Substitutions in a minibinder against a copper chaperone

The starting design is a helical minibinder of 92 residues that rests its first two helices against a copper chaperone from a Chloroflexota bacterium. All structures and binding outcomes described here are computed, not measured.

Target sequence, which may be one domain of the protein: MWSKTFKVVDICCNNCVQIVKYQVGQVDGVTGVEVDVRTKKVTVQWRTPATWQQIGSRLEESGYPPGPELL

Starting binder sequence: SRRRIMSIIEEILLVARALLQTRSPVERADYIMAIRNAAPRLLRALREAGRSERAQERARELMVAARGLETPEGISRVQRAARRVRRQVESE

Backbone model:
């Protein structure tokens, strides 16, 4: 089970949050998506077969590119 | 990338359709904000992809049109402007 928290600067409103949750949630193996619209931070939890590469690519292609991972 | 550009355009068109059909003031405000923020995202994506100045100008026209989303006519102008960006990108 993996988890990553990162910023998506282009999140602005509830519609953006819903799009991000939907797009990430379509990746098989994603078990949780949390989005804080105020801070623009996204936390994704996943297991196999999902990979970070799949999640990141889905976000990039939808127009919500992820920033660097927050430690 | 072309996929990222097209995704933003389709988001604008989808949200504009929803805005035309929604009476809830809270949902309408959210949709207006989404469109107004998506237009500069589109311009940025066009610049990052090296798209022509003409394509970028179409996106600036879209940003201006997005100021008028309170009326059905303004929403229609945004839809037309978004389709104009799409046509310009497809011609390149």
């Amino acid at each position: 089970m993996w988890s990553k928290t990162f910023k998506v600067v282009d999140i602005c409103c509830n519609n953006c949050v819903q799009i991000v949750k939907y797009q990430v949630g379509q990746v098989d193996g994603v078990t949780g998506v949390e989005v804080d619209v105020r801070t623009k931070k996204v936390t994704v939890q996943w297991r196999t077969p999902a990979t970070w590469q799949q999640i990141g690519s889905r976000l990039e292609e939808s127009g919500y590119p992820p920033g660097p991972e927050l430690l | 990338s072309r996929r990222r550009i097209m995704s933003i355009i389709e988001e604008i068109l989808l949200v504009a359709r929803a805005l035309l059909q929604t009476r809830s003031p809270v949902e309408r405000a959210d949709y207006i904000m989404a469109i107004r923020n998506a237009a500069p995202r589109l311009l940025r994506a066009l610049r990052e992809a090296g798209r022509s100045e003409r394509a970028q100008e179409r996106a600036r026209e879209l940003m201006v049109a997005a100021r008028g989303l309170e009326t059905p006519e303004g929403i229609s102008r945004v839809q037309r402007a978004a389709r104009r960006v799409r046509r310009q990108v497809e011609s390149e």

On binder helix 1, R3 and R4 form salt bridges with target E61 and E60, respectively, and R4 also lies against target G63. Binder S7 hydrogen bonds to the backbone of target E61 and touches target S62. Binder E11 contacts target I19 and Y64, hydrogen bonding to the tyrosine.

On binder helix 2, D30 sits against target C13 and N14 and hydrogen bonds to the backbone of target N14 and N15. Binder M33 covers target C12 and C13, while binder A34 and N37 meet target N15 and C12, respectively. Binder R41 lies along target D10 and Y64, hydrogen bonding to that tyrosine and to the backbone of target G63. Binder R44 forms a salt bridge with target D10.

Each design makes substitutions in the best binder so far, called the reference, and is compared with it. The starting design is the first reference.

Under S7F, the predicted affinity moves downward. The serine's hydrogen bond to the backbone of target E61 depends on a hydroxyl that phenylalanine lacks, and the variant cannot be placed reliably on the target. The missing bond or the added bulk may be responsible. The reference is unchanged.

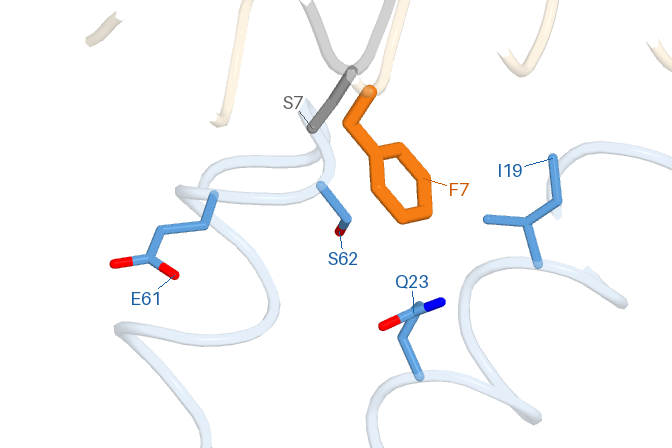
Binder S7F beside target I19, Q23, E61 and S62, with the old side chain in gray, the new one in orange and target residues in blue. Each close-up shows one of several predicted models, with close polar atoms joined by dashes; only those that persist from model to model count as bonds in the text.

When R4K/R44N is modeled, the complex is strongly destabilized. The arginines pair with target E60 and D10 in the reference, whereas the variant has no dependable binding geometry. Lysine keeps the charge but loses the broad guanidinium group, and asparagine is short and neutral. Weaker charge pairing is a plausible cause, though the two effects cannot be separated.

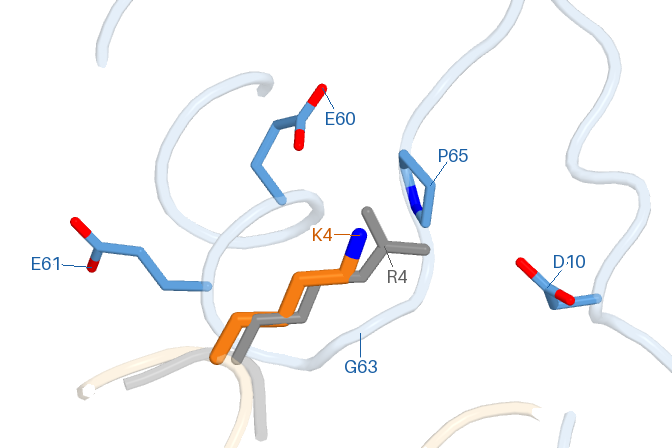
Binder R4K with target D10, E60, E61, G63 and P65.

If A34S/E70D is made, binding to the target is likely to be better. Binder S34 keeps the alanine's contact with target N15 and adds a hydrogen bond to it. Binder position 70, in a loop, has no lasting target contact before or after. A polar side chain at position 34 may suit this polar patch, but neither substitution is tested alone. This design becomes the reference.

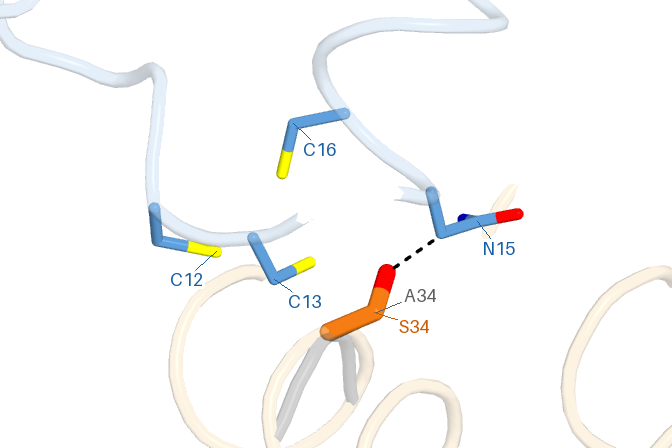
Binder A34S with target C12, C13, N15 and C16.

Were the binder to take on R3A/E11A, the expected result would be a large loss of binding. Alanine can supply neither the salt bridge to target E61 nor the hydrogen bond to target Y64, and it offers little reach toward target I19. No trustworthy complex emerges, and the share of each substitution is unknown. Both are discarded.

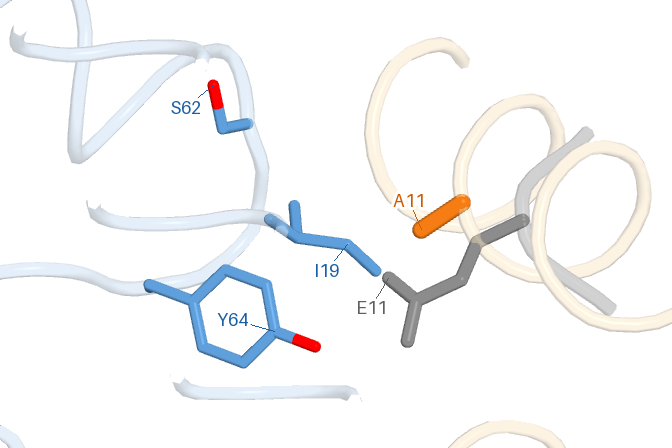
Binder E11A with target I19, S62 and Y64.

Under S7F, now on the A34S/E70D reference, the computed affinity falls. The ring settles against target Q23 and S62, and the hydrogen bond to the backbone of target E61 disappears. Aromatic contact with these polar residues appears to be a poor exchange for that bond.

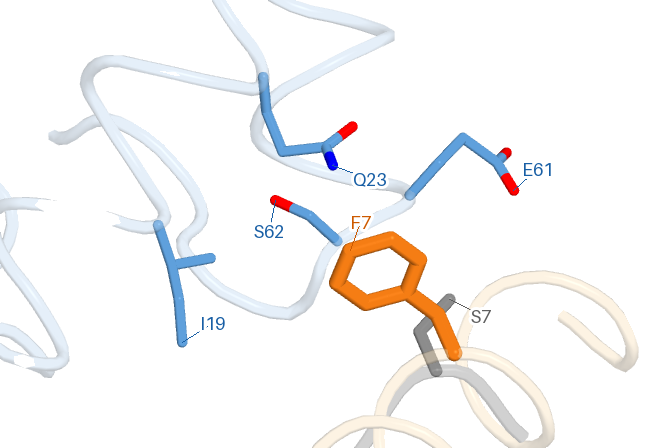
Binder S7F with target I19, Q23, E61 and S62.

When R41E is modeled, the complex is greatly destabilized. The arginine hydrogen bonds to target G63 and Y64 and lies beside target D10, while the glutamate variant finds no reliable placement. Glutamate cannot donate to a backbone carbonyl and would bring negative charge close to the aspartate, which probably explains the loss.

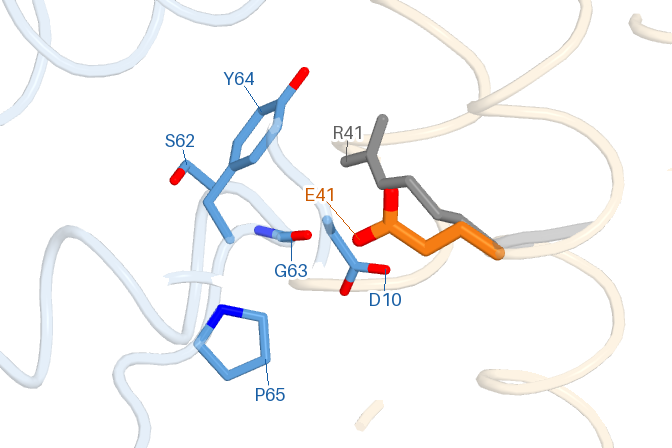
Binder R41E, laid onto the earlier design's pose, with target D10, S62, G63, Y64 and P65.

If S7F/E92Q is made, binding is likely to be poorer. Binder F7 again trades the bond to target E61 for contact with target Q23, staying against target S62. Binder position 92 makes no regular contact as either residue. Binder R41 gains a hydrogen bond to the backbone of target S62, apparently too little to compensate.

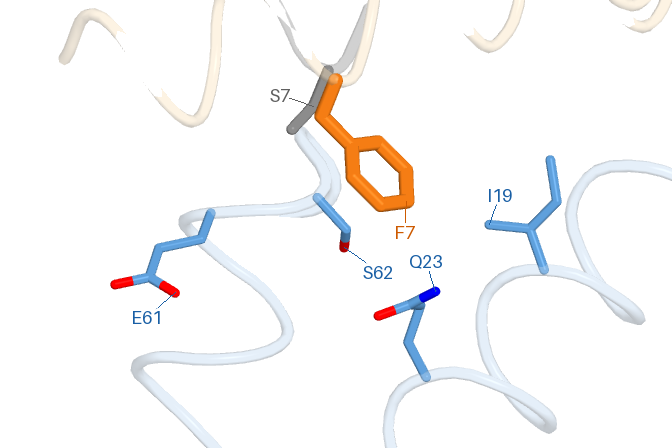
Binder S7F near target I19, Q23, E61 and S62.

Were the binder to take on S7F/R51M, the predicted result would be a large loss of binding. Binder F7 lies against target Q23 and S62 without the serine's hydrogen bond, and binder E11 loses its packing against target Y64. That disturbance may add to the cost. Binder loop position 51 has no persistent target contact in either form, so its part is unclear.

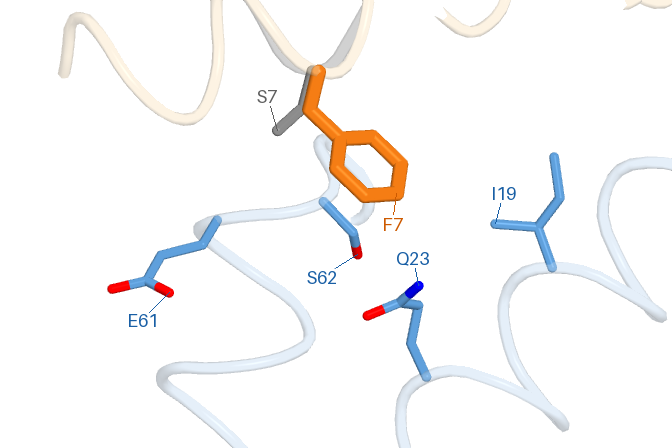
Binder S7F alongside target I19, Q23, E61 and S62.

Under E11V/V15Q, the predicted affinity drops sharply. In the reference, binder E11 engages target I19 and Y64, and binder V15 only grazes target N15. The variant's position on the target is uncertain. Valine cannot hydrogen bond to the tyrosine, a likely contributor, although the larger glutamine could also interfere.

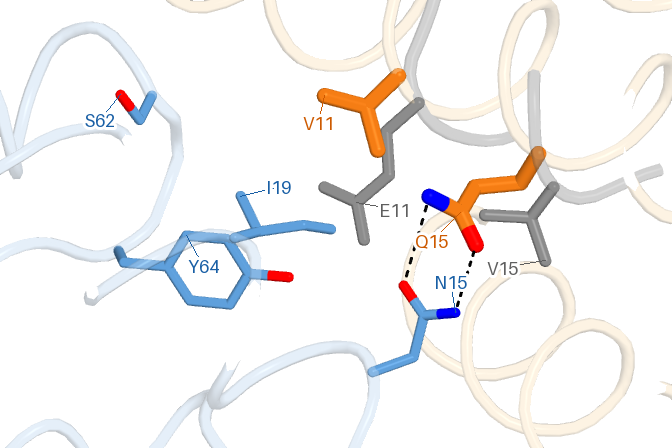
Binder E11V/V15Q with target N15, I19, S62 and Y64.

When I12T/M33L is modeled, the complex is strongly stabilized. Leucine covers target C12 and C13 as methionine does, and binder position 12 has no sustained target contact before or after. Binder S1 gains a hydrogen bond to target E60, while binder R4 and S34 lose their packing against target G63 and N15, respectively. The less flexible leucine may fit the cysteines better, or threonine may adjust how helix 1 sits, but the contacts do not explain so large a gain. Both substitutions join A34S/E70D in the reference.

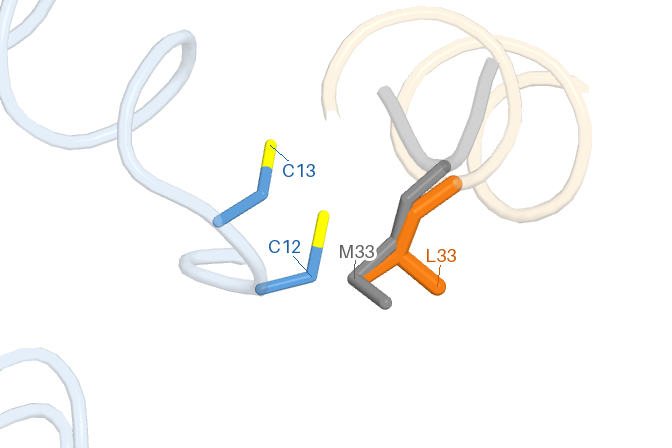
Binder M33L with target C12 and C13.

If S7F/S91A is made, binding is likely to be much poorer. Binder F7 touches target I19, Q23 and S62 but gives up the bond to target E61. Binder S1 loses its bond to target E60, and binder R4 shifts from target P65 to G63, suggesting that the ring displaces the start of helix 1. Binder position 91, on helix 4, forms no lasting target contact in either design.

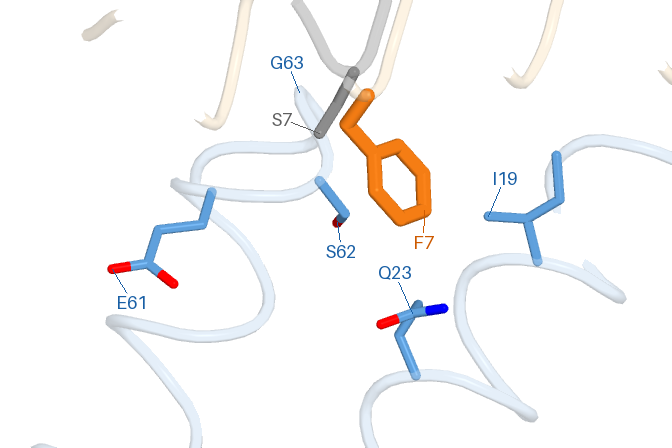
Binder S7F with target I19, Q23, E61, S62 and G63.

Were the binder to take on S7F/L20K, a large loss of binding would be expected. The serine's hydrogen bond again gives way to ring contacts with target I19, Q23 and S62, and binder S1 and R4 change as in the preceding design. Binder R3 also loses packing against target E61, although binder R41 gains a bond to the backbone of target S62. Binder position 20, on helix 1, does not consistently meet the target as either residue, and its contribution is unresolved.

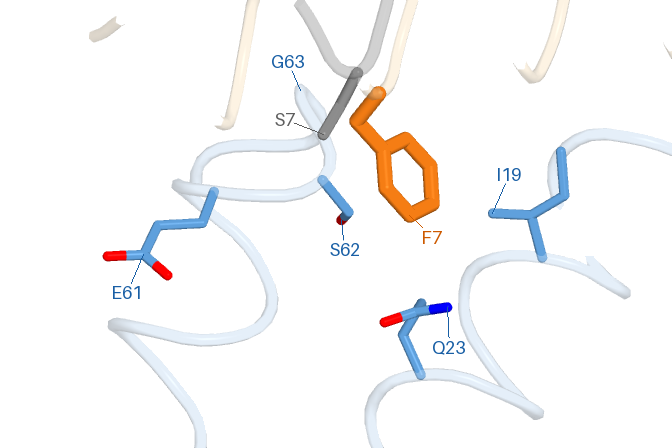
Binder S7F near target I19, Q23, E61, S62 and G63.

Under S7T/E11Y, the computed affinity moves steeply downward. The replaced residues hydrogen bond to target E61 and Y64, and the variant yields no well-defined complex. Both new side chains carry hydroxyls, but threonine adds a branch and tyrosine replaces a carboxylate with a large neutral ring. Either could spoil the fit.

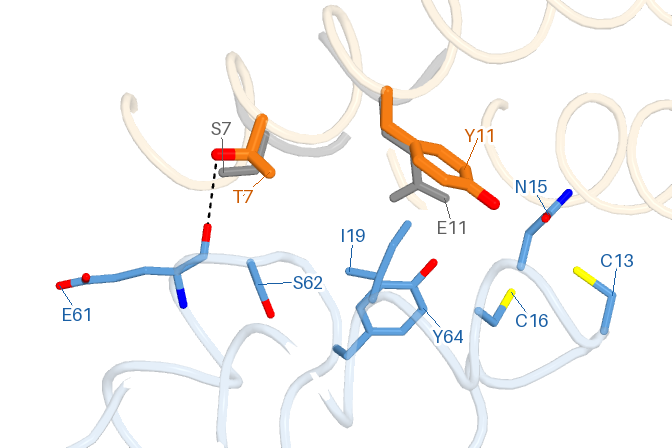
Binder S7T/E11Y with target C13, N15, C16, I19, E61, S62 and Y64.

When S34N is modeled, the complex is stabilized. The serine's hydrogen bond to target N15 is replaced by asparagine packing against target C13. Binder R4 gains a salt bridge with target D10, and binder L33 loses contact with target C12. The bond to target N15 is evidently dispensable, and the gain may come from the longer polar side chain or from the new charge pair. This design becomes the reference.

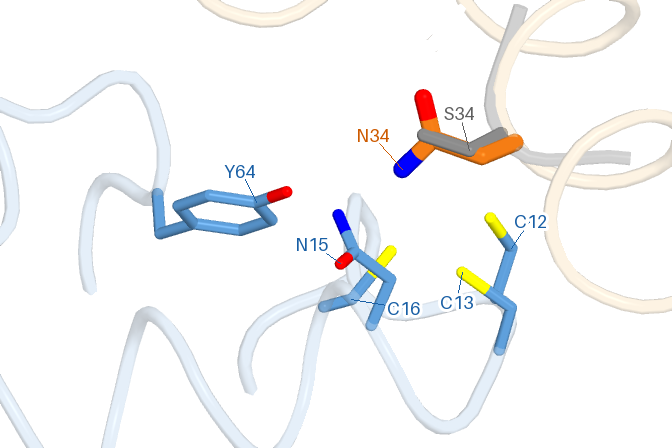
Binder S34N with target C12, C13, N15, C16 and Y64.

If L33F is made, binding is likely to be poorer. Leucine rests against target C13, whereas phenylalanine contacts target C12 instead. Both side chains are hydrophobic, so shape is the probable difference, with the broad, rigid ring fitting the cysteine loop less well. The reference keeps L33.

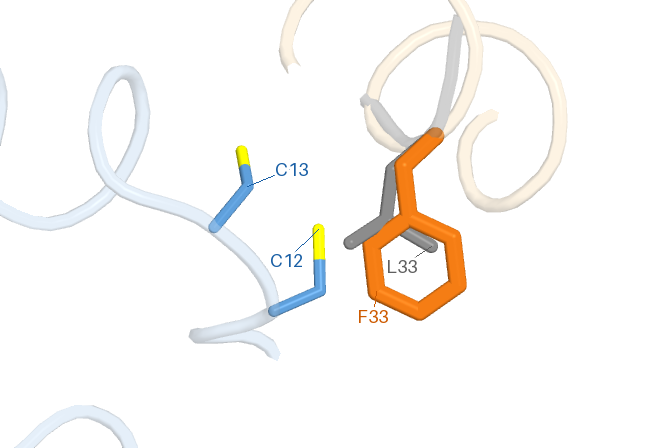
Binder L33F with target C12 and C13.

Were the binder to take on E11D/D30E, the predicted result would be a severe loss of binding. The shorter binder D11 loses target Y64 and only brushes target I19. The longer binder E30 loses the backbone hydrogen bonds and keeps just marginal contact with target C13, N14 and N15. Binder R41 also loses its bond to target Y64. Since charge is preserved, side-chain length seems to matter at one or both positions.

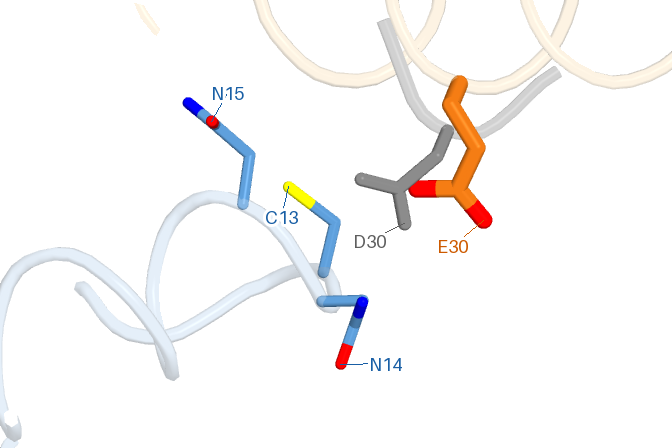
Binder D30E with target C13, N14 and N15.

The best design overall carries I12T/M33L/A34N/E70D relative to the start. It is predicted to bind far better than the starting design, and its interface is modeled with confidence.

Final binder sequence: SRRRIMSIIEETLLVARALLQTRSPVERADYILNIRNAAPRLLRALREAGRSERAQERARELMVAARGLDTPEGISRVQRAARRVRRQVESE

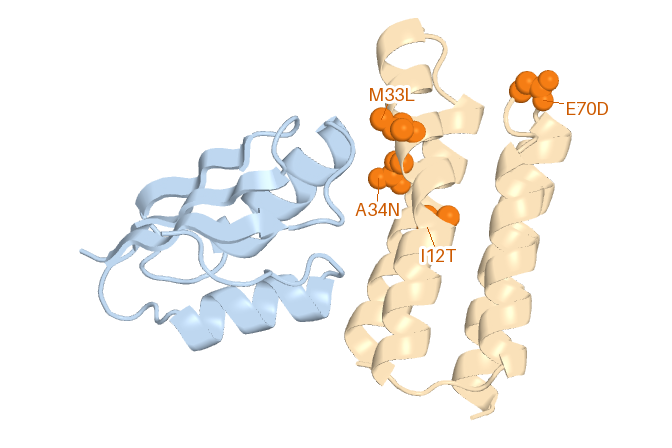
The whole final complex, with the target in pale blue, the binder in pale orange and the side chains that differ from the start as orange spheres.

Against this target, the predictions favor a largely polar binding face that fits closely around the cysteine loop. Arginines at binder positions 3, 4 and 44 complement acidic target D10, E60 and E61, and binder S1 adds a hydrogen bond to target E60. Binder E11 and R41 both hold target Y64, while a small serine at binder position 7 reaches the backbone of target E61. Near target C12 to N15, the preferred binder residues are aspartate at 30 for backbone hydrogen bonds, aliphatic leucine at 33 and polar asparagine at 34, alongside the unvaried N37. The evidence is most direct at binder positions 7, 33, 34 and 41, which are each changed alone. Binder T12 and D70 are retained without proof of a separate benefit.

The predictions disfavor phenylalanine at binder positions 7 and 33 and a negative charge at 41. Paired substitutions further argue against replacing binder E11 or the other interface arginines, and against assuming that aspartate and glutamate are interchangeable at binder positions 11 and 30.